User: The target is the outer membrane lipoprotein carrier protein LolA, from Bacteroidaceae.

Target sequence: MLKLKKIYLLVLAFCLSTGVFAQKDKQAREVLDKTAAAMKNAGGIRAVFGGTSNGTLLLKGEQFYLNSGGVQSWFDGKTQWSYLESSGEVNISSPTPEELQGINPYSLLSLYKNGYNYKYTGVKKHNGKQGYEVILTPEQEQNVTSITLFVSKTYEPLYIKILQSNKTVNEIIVSSYQTHQPLDDASFRFDKRKYPDAEVIDLRN

Starting nanobody: QVQLVESGGGLVQAGGSLRLSCAASGSILGKNLMGWYRQAPGKQRELVAAINRKGSTNYADSVKGRFTLSRDNAKNTVYLQMNSLKPEDTAVYYCNVPEGLFYWGQGTQVTVSS

In silico complex, binder last:
């Protein structure tokens, strides 16, 4: 009698534990891992996107260039320059890793390894391309409540939808994704010679 | 995570004034730029005002002389004072980091009646 009750409790605890593992879908994890590997091996990336905002993103390693919303931003791995087209002002900063998470939309793809559940939702079609869809949900309550990622069959991240707790939806729709672009370090730094009238504001004190 | 909450919108007659607030969570106001954007129905979001960490401000031509952006770092808040409002200023107003923060708040509606 007592021995059967302990076995039943152990079986129940095991089922609850496997339920937690089911929230981290193996097929979704495979898609996410292959996407991360493809991006790491892509060399220089040039992406053109639309949706909530329109723009161009260059990526190489930790370096990025973003042109969107009337602002151009360069990050060389240490220093960030932000050029405001309406004023001709450039701001120089040294952002922390936390500050960078909200600027590069692909930086959300590094989050799945810690603090997220993920689910594979099937083969989908975006802009005439078939691919794989994964939904990320945080394990703990946060402002972002889900992230929907679509990747092509070659694991190019071509669509990101972010749902927030206030029901706000932000979408990044990639219309062009080019790998192995010949991007050098100069692609990720502000060049005063190209913007000779820029007013420099150094915020790195 | 960073969260931005806009408030202070409403219905106002042309020539009137409104003051919008943006409360930020985290250390976002220690960043370089904070901005106000607006989006009218069927249009793209446009940057209307930006303020940097040192308080230097920049404005779109359509709002210069009418809108004033300020910040209170102690309260982690930016303010947009909108004077001499026109029907063309009718939009949802959002605060954001102009350097490309891609998750947005719900915004605050501003409606200017003629």

Advisor: Every structure and outcome here is computed, and no binding has been measured.

User: The first round swaps the binder's Glu99, numbered sequentially along the chain, to Ala. This CDR3 residue rests against target Ser82. What happens?

Advisor: Predicted binding is improved, so this becomes the parent, the design that further swaps build on. Ala99 meets target Val71, and the binder's Leu101 gains target Phe49, Leu66 and a backbone hydrogen bond with Gly102. Removing a long, charged side chain probably lets the loop settle into this nonpolar patch.

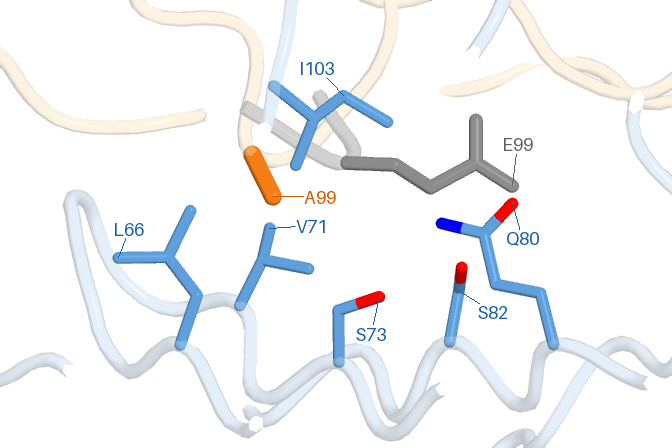
Glu99 to Ala near target Val71 and Ser82, with the old side chain gray, the new one orange and target residues blue. Dashes in these pictures mark polar contacts in a single prediction; the description keeps to bonds found in a majority of the models.

User: What about Leu33 to Asp with Gly100 to Glu? Leu33, in CDR1, lies against target Leu84 and Asn91, while Gly100 grazes target Gly102 and Ile103.

Advisor: The modelled interaction gets much weaker. Glu100 contacts target Gly102. Asp33 hydrogen-bonds to target Asn91, but loses Leu84 and sits near Glu89. Repulsion between like charges may contribute, though either swap could be responsible.

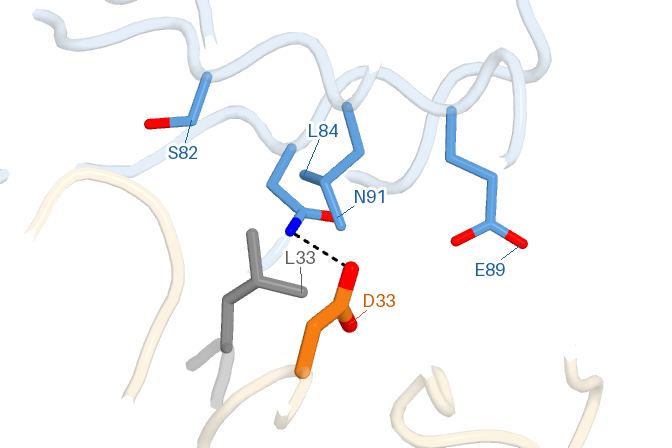
Leu33 to Asp, with target Leu84, Glu89 and Asn91.

User: Next is Lys31 to Glu with Tyr59 to Arg. The old residues only brush target Glu99 and Ser86, respectively.

Advisor: The pair scores below the parent. Glu31 makes a backbone hydrogen bond to target Glu99, Arg59 finds no steady partner, and the binder's Phe102 loses target Ile172. Putting two acids together could outweigh the new bond.

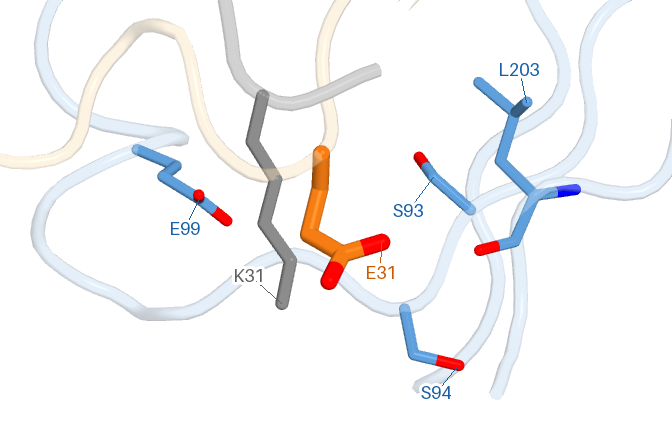
Lys31 to Glu, overlaid near target Ser93 and Glu99.

User: And Leu33 to Pro with Tyr59 to His? Leu33 touches target Leu84 and Asn91, and Tyr59 skims Ser86.

Advisor: Predicted binding is sharply reduced, and the binder cannot be placed reliably. Proline restricts the backbone and removes a hydrogen-bond donor, which might distort the end of CDR1, but its effect is not separated from that of His59.

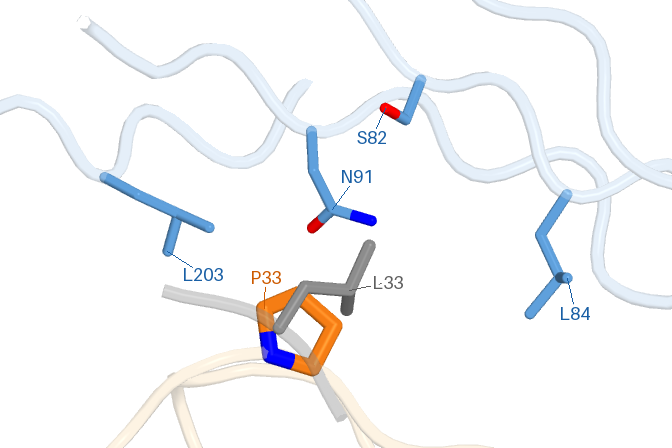
Leu33 to Pro, with target Leu84 and Asn91.

User: How do Ala50 to Gly and Phe102 to Glu fare? Ala50, in CDR2, hardly reaches target Leu84. Phe102, in CDR3, nestles among target Pro105, Leu108, Ile162 and Ile172, and its backbone bonds to Gly102.

Advisor: They are computed to be highly unfavorable, with no dependable binding arrangement. Trading an aromatic ring for a charge in a hydrophobic pocket is the likelier cause, although Gly50 may add to it.

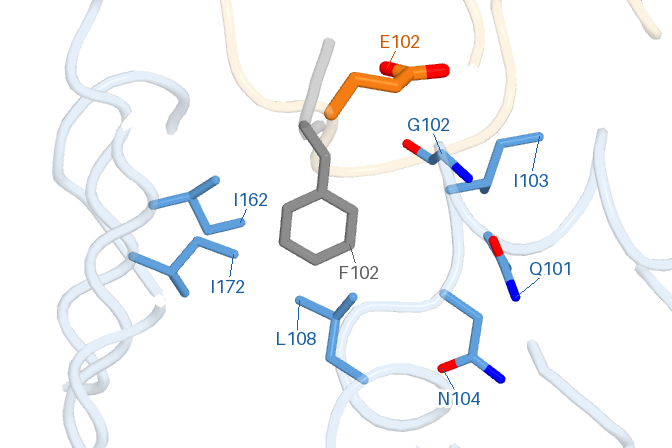
Phe102 to Glu, overlaid among target Leu108, Ile162 and Ile172.

User: Consider Ile28 to Val with Ala99 to Leu. Ile28 leans on target Glu98, and Ala99 on target Val71.

Advisor: This design is inferior by the score. Val28 has no lasting contact. Leu99 reaches target Leu66, Ser68, Val71 and Ser73, yet the binder's Phe102 loses its backbone bond with target Gly102. The extra bulk may nudge CDR3 out of position.

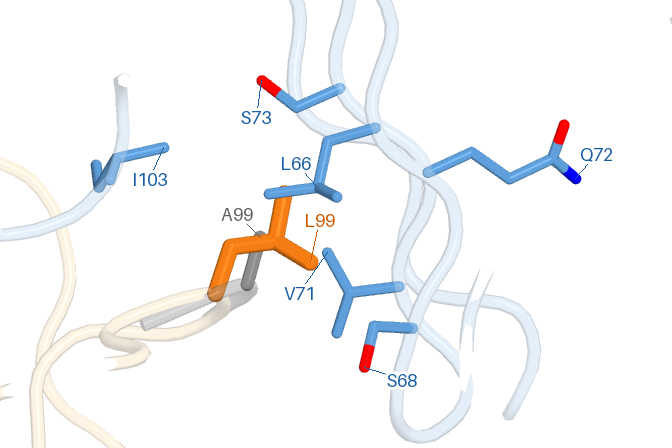
Ala99 to Leu, with target Leu66, Val71 and Ser73.

User: What does Asn58 to Val do alone? This CDR2 residue sits against target Ser87.

Advisor: It scores below the parent. Val58 touches target Ser87 and Glu89, while the binder's Asn52 loses its hydrogen bond to target Asn91 and Ala99 leaves target Val71. This polar edge probably prefers an amide, since valine's side chain cannot hydrogen-bond.

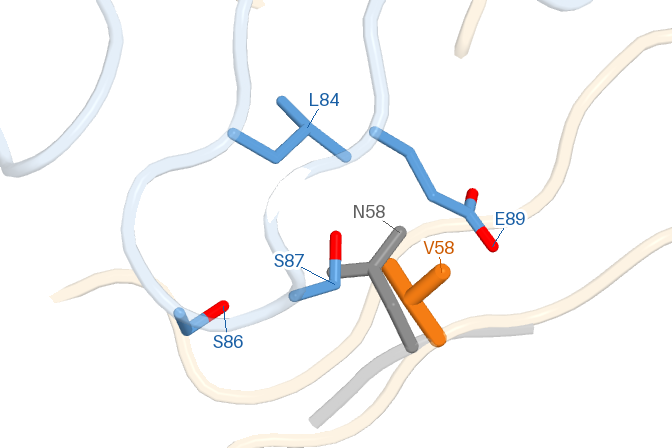
Asn58 to Val, with target Ser87 and Glu89.

User: Now Ala99 to Tyr with Leu101 to Phe. Ala99 touches target Val71, and Leu101 fits against target Phe49, Leu66, Pro105 and Ile172.

Advisor: The modelled interaction weakens greatly. Tyr99 lies against target Ser82 and Ile103, and Phe101 gains Ile103 but loses Phe49. CDR2 also gives up hydrogen bonds to target Asn91, Asp202 and Leu203, suggesting that two added rings shift the binder's seating.

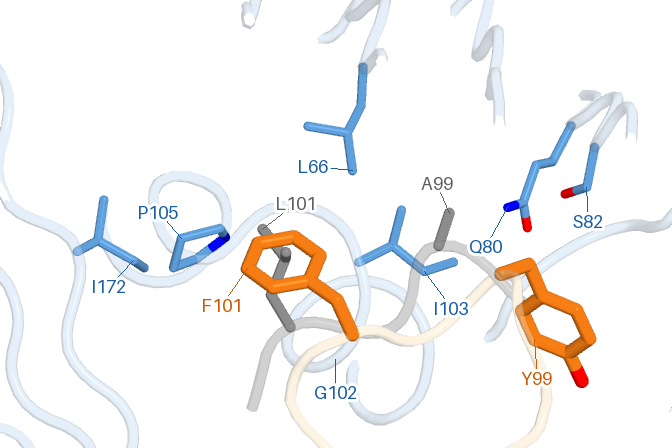
Leu101 to Phe and Ala99 to Tyr, with target Leu66, Ser82 and Ile103.

User: What of Arg53 to Tyr with Ala99 to His? Arg53, in CDR2, hydrogen-bonds to the backbone of target Leu203, and Ala99 contacts target Val71.

Advisor: Predicted binding is reduced. Tyr53 loses that bond and scarcely meets Leu203. His99 spreads across the patch around target Val71 and bonds to Ser73, but, as with Leu99, the backbone bond from the binder's Phe102 to target Gly102 disappears. Crowding again seems plausible, though Tyr53 may share the cost.

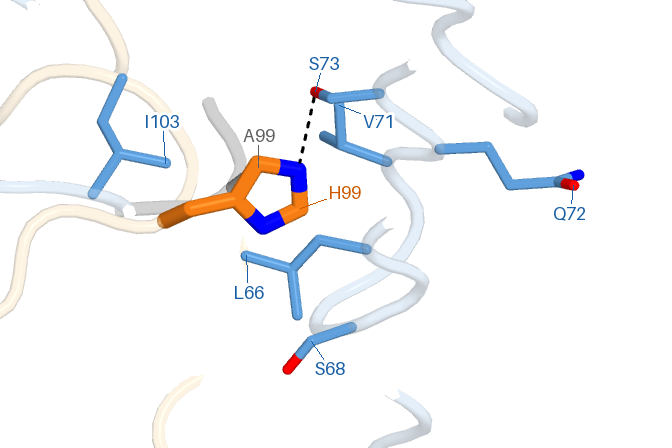
Ala99 to His, with target Leu66, Val71 and Ser73.

User: Take Pro98 to Ile with Leu101 to Ile. Pro98 rests on target Val71 and Leu84, and Leu101 on target Phe49, Leu66, Pro105 and Ile172.

Advisor: The pair is superior by the score and becomes the parent. Ile98 keeps target Val71. Ile101 keeps target Phe49, Leu66 and the backbone bond with Gly102, trading Pro105 and Ile172 for Ile103. The binder's Ala99 moves from target Val71 to Ile103. The branched side chains may fit this greasy surface more snugly, but neither can be credited alone.

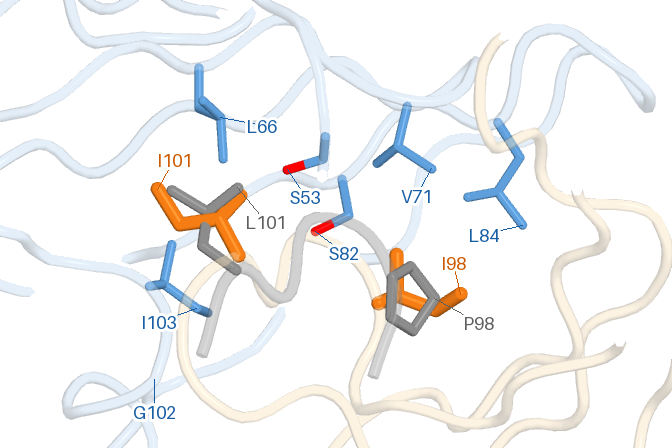
Leu101 to Ile and Pro98 to Ile, with target Leu66, Val71 and Ile103.

User: What happens with just Phe102 to Arg? The ring is enclosed by target Ile103, Pro105, Leu108, Ile162 and Ile172.

Advisor: The result scores far below the parent, and its position on the target is uncertain. This lone swap isolates the importance of Phe102. The pocket's nonpolar lining probably cannot compensate for burying a charge.

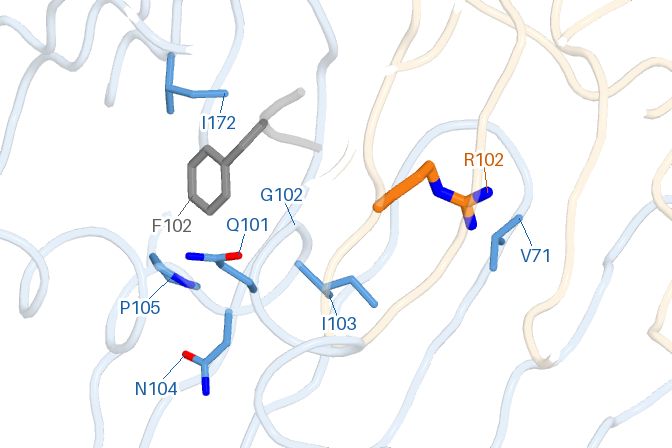
Phe102 to Arg, overlaid near target Ile103, Pro105 and Ile172.

User: And Asn58 to Arg with Ile98 to Val? Asn58 now touches target Ser87 and hydrogen-bonds to Glu89, while Ile98 contacts target Val71.

Advisor: Predicted binding is greatly reduced, with no trustworthy placement. Arginine might have paired with target Glu89, but could be too long here, and valine offers less nonpolar surface. No contacts are available to decide between these explanations.

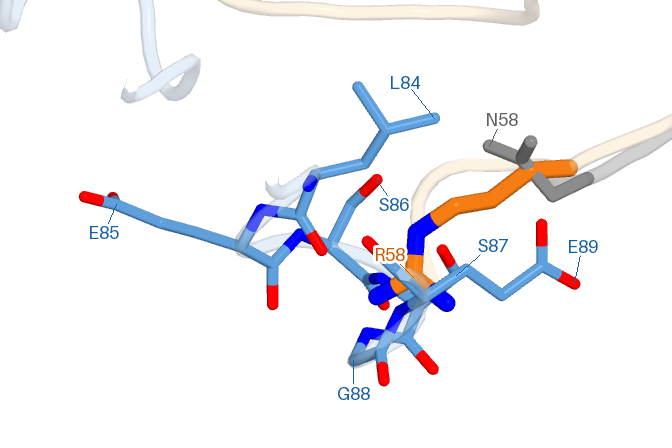
Asn58 to Arg, overlaid near target Ser87 and Glu89.

User: How about Gly100 to Arg with Phe102 to Ile? Gly100 lightly touches target Gly102 and Ile103, and Phe102 fills the pocket by target Leu108 and Ile162.

Advisor: The swaps are computed to be strongly unfavorable. The binder docks differently, with Arg100 forming a salt bridge to target Glu99 and Ile102 outside the pocket, against target Val71. Isoleucine may be a poor substitute for a flat ring, or Arg100 may force the move.

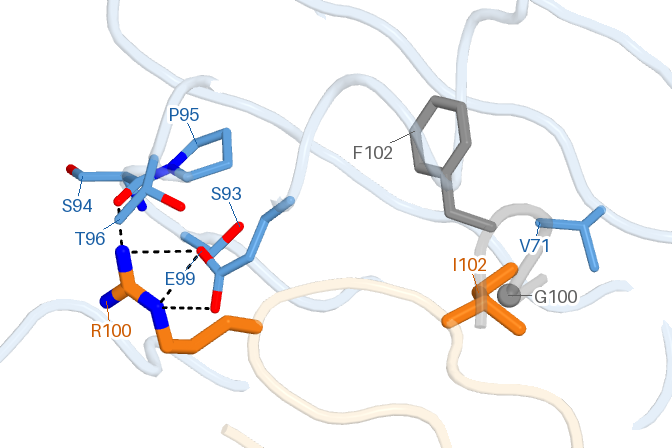
Phe102 to Ile and Gly100 to Arg, overlaid with target Val71, Ser93 and Glu99.

User: What about Phe102 to His alone, at that same pocket of target Pro105, Leu108, Ile162 and Ile172?

Advisor: The modelled interaction becomes far weaker, and no reliable complex emerges. Histidine is flat and aromatic but smaller and more polar, so a ring by itself appears insufficient.

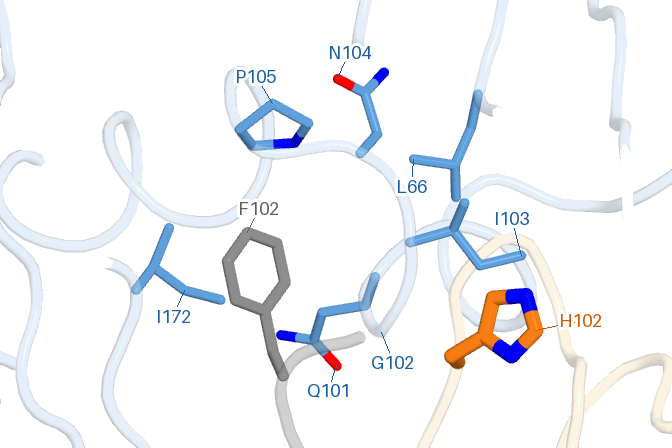
Phe102 to His, overlaid near target Ile103, Pro105 and Ile172.

User: In CDR1, take Leu29 to Val with Asn32 to Tyr. Leu29 has no steady target contact, and Asn32 just grazes target Ser93, Pro95 and Glu99.

Advisor: Predicted binding is improved, making this the parent. Tyr32 lies against target Glu99, while Val29 still has no steady partner. In the binder's framework, Gln3 gains target Ser165 and Asn166, and Tyr37 gains target Gly69, although Leu33 in CDR1 loses target Leu84. The larger ring may fill a gap, but Val29 could also help by reshaping the loop.

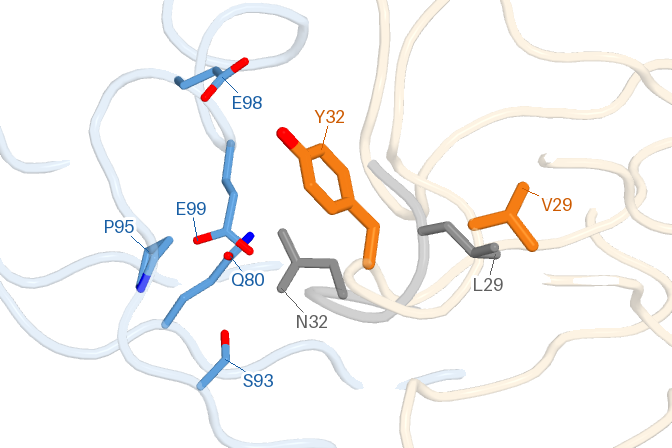
Asn32 to Tyr and Leu29 to Val, with target Ser93, Pro95 and Glu99.

User: And Arg53 to Gln with Ile98 to Arg? Arg53 bonds to the backbone of target Leu203, and Ile98 sits on target Val71.

Advisor: This pair is far inferior by the score, and the binder's placement is unresolved. A bulky charge probably suits the Val71 patch poorly, and the shorter Gln53 may not reach Leu203.

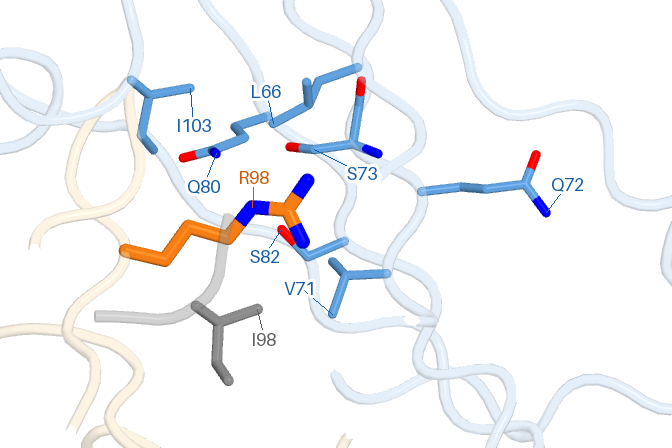
Ile98 to Arg, overlaid near target Leu66, Val71 and Ile103.

User: Which design is best overall?

Advisor: The parent from round fifteen, carrying Leu29 to Val, Asn32 to Tyr, Pro98 to Ile, Glu99 to Ala and Leu101 to Ile. It scores far above the start, and its interface is predicted with confidence.

Final sequence: QVQLVESGGGLVQAGGSLRLSCAASGSIVGKYLMGWYRQAPGKQRELVAAINRKGSTNYADSVKGRFTLSRDNAKNTVYLQMNSLKPEDTAVYYCNVIAGIFYWGQGTQVTVSS

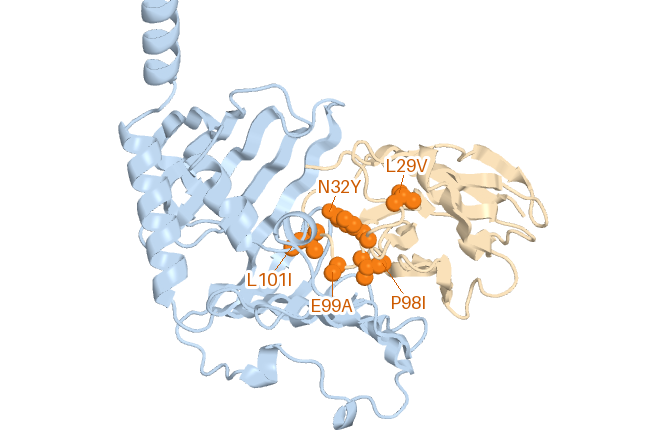
The whole final complex, with the target pale blue, the binder pale orange and the changed side chains as orange spheres.

User: What does this target want from a binder?

Advisor: The predictions favor a hydrophobic CDR3. Phe102 belongs in the pocket of target Pro105, Leu108, Ile162 and Ile172, with the backbones of binder residues 101 and 102 bonded to target Gly102. Beside it, they favor Ile101 against target Phe49 and Leu66, Ile98 against Val71, and a small Ala99.

Around that core, they favor the binder's Asn58 bonding to target Ser87 and Glu89, Arg53 reaching the Leu203 backbone, Tyr32 against Glu99, and Leu33 by Asn91.

They disfavor charged or polar replacements for Phe102 and valine at 58. Less certainly, because these swaps came in pairs, they argue against bulk at 99, replacing Gly100, arginine at 58 or 98, proline at 33, and acids facing target Glu89 or Glu99.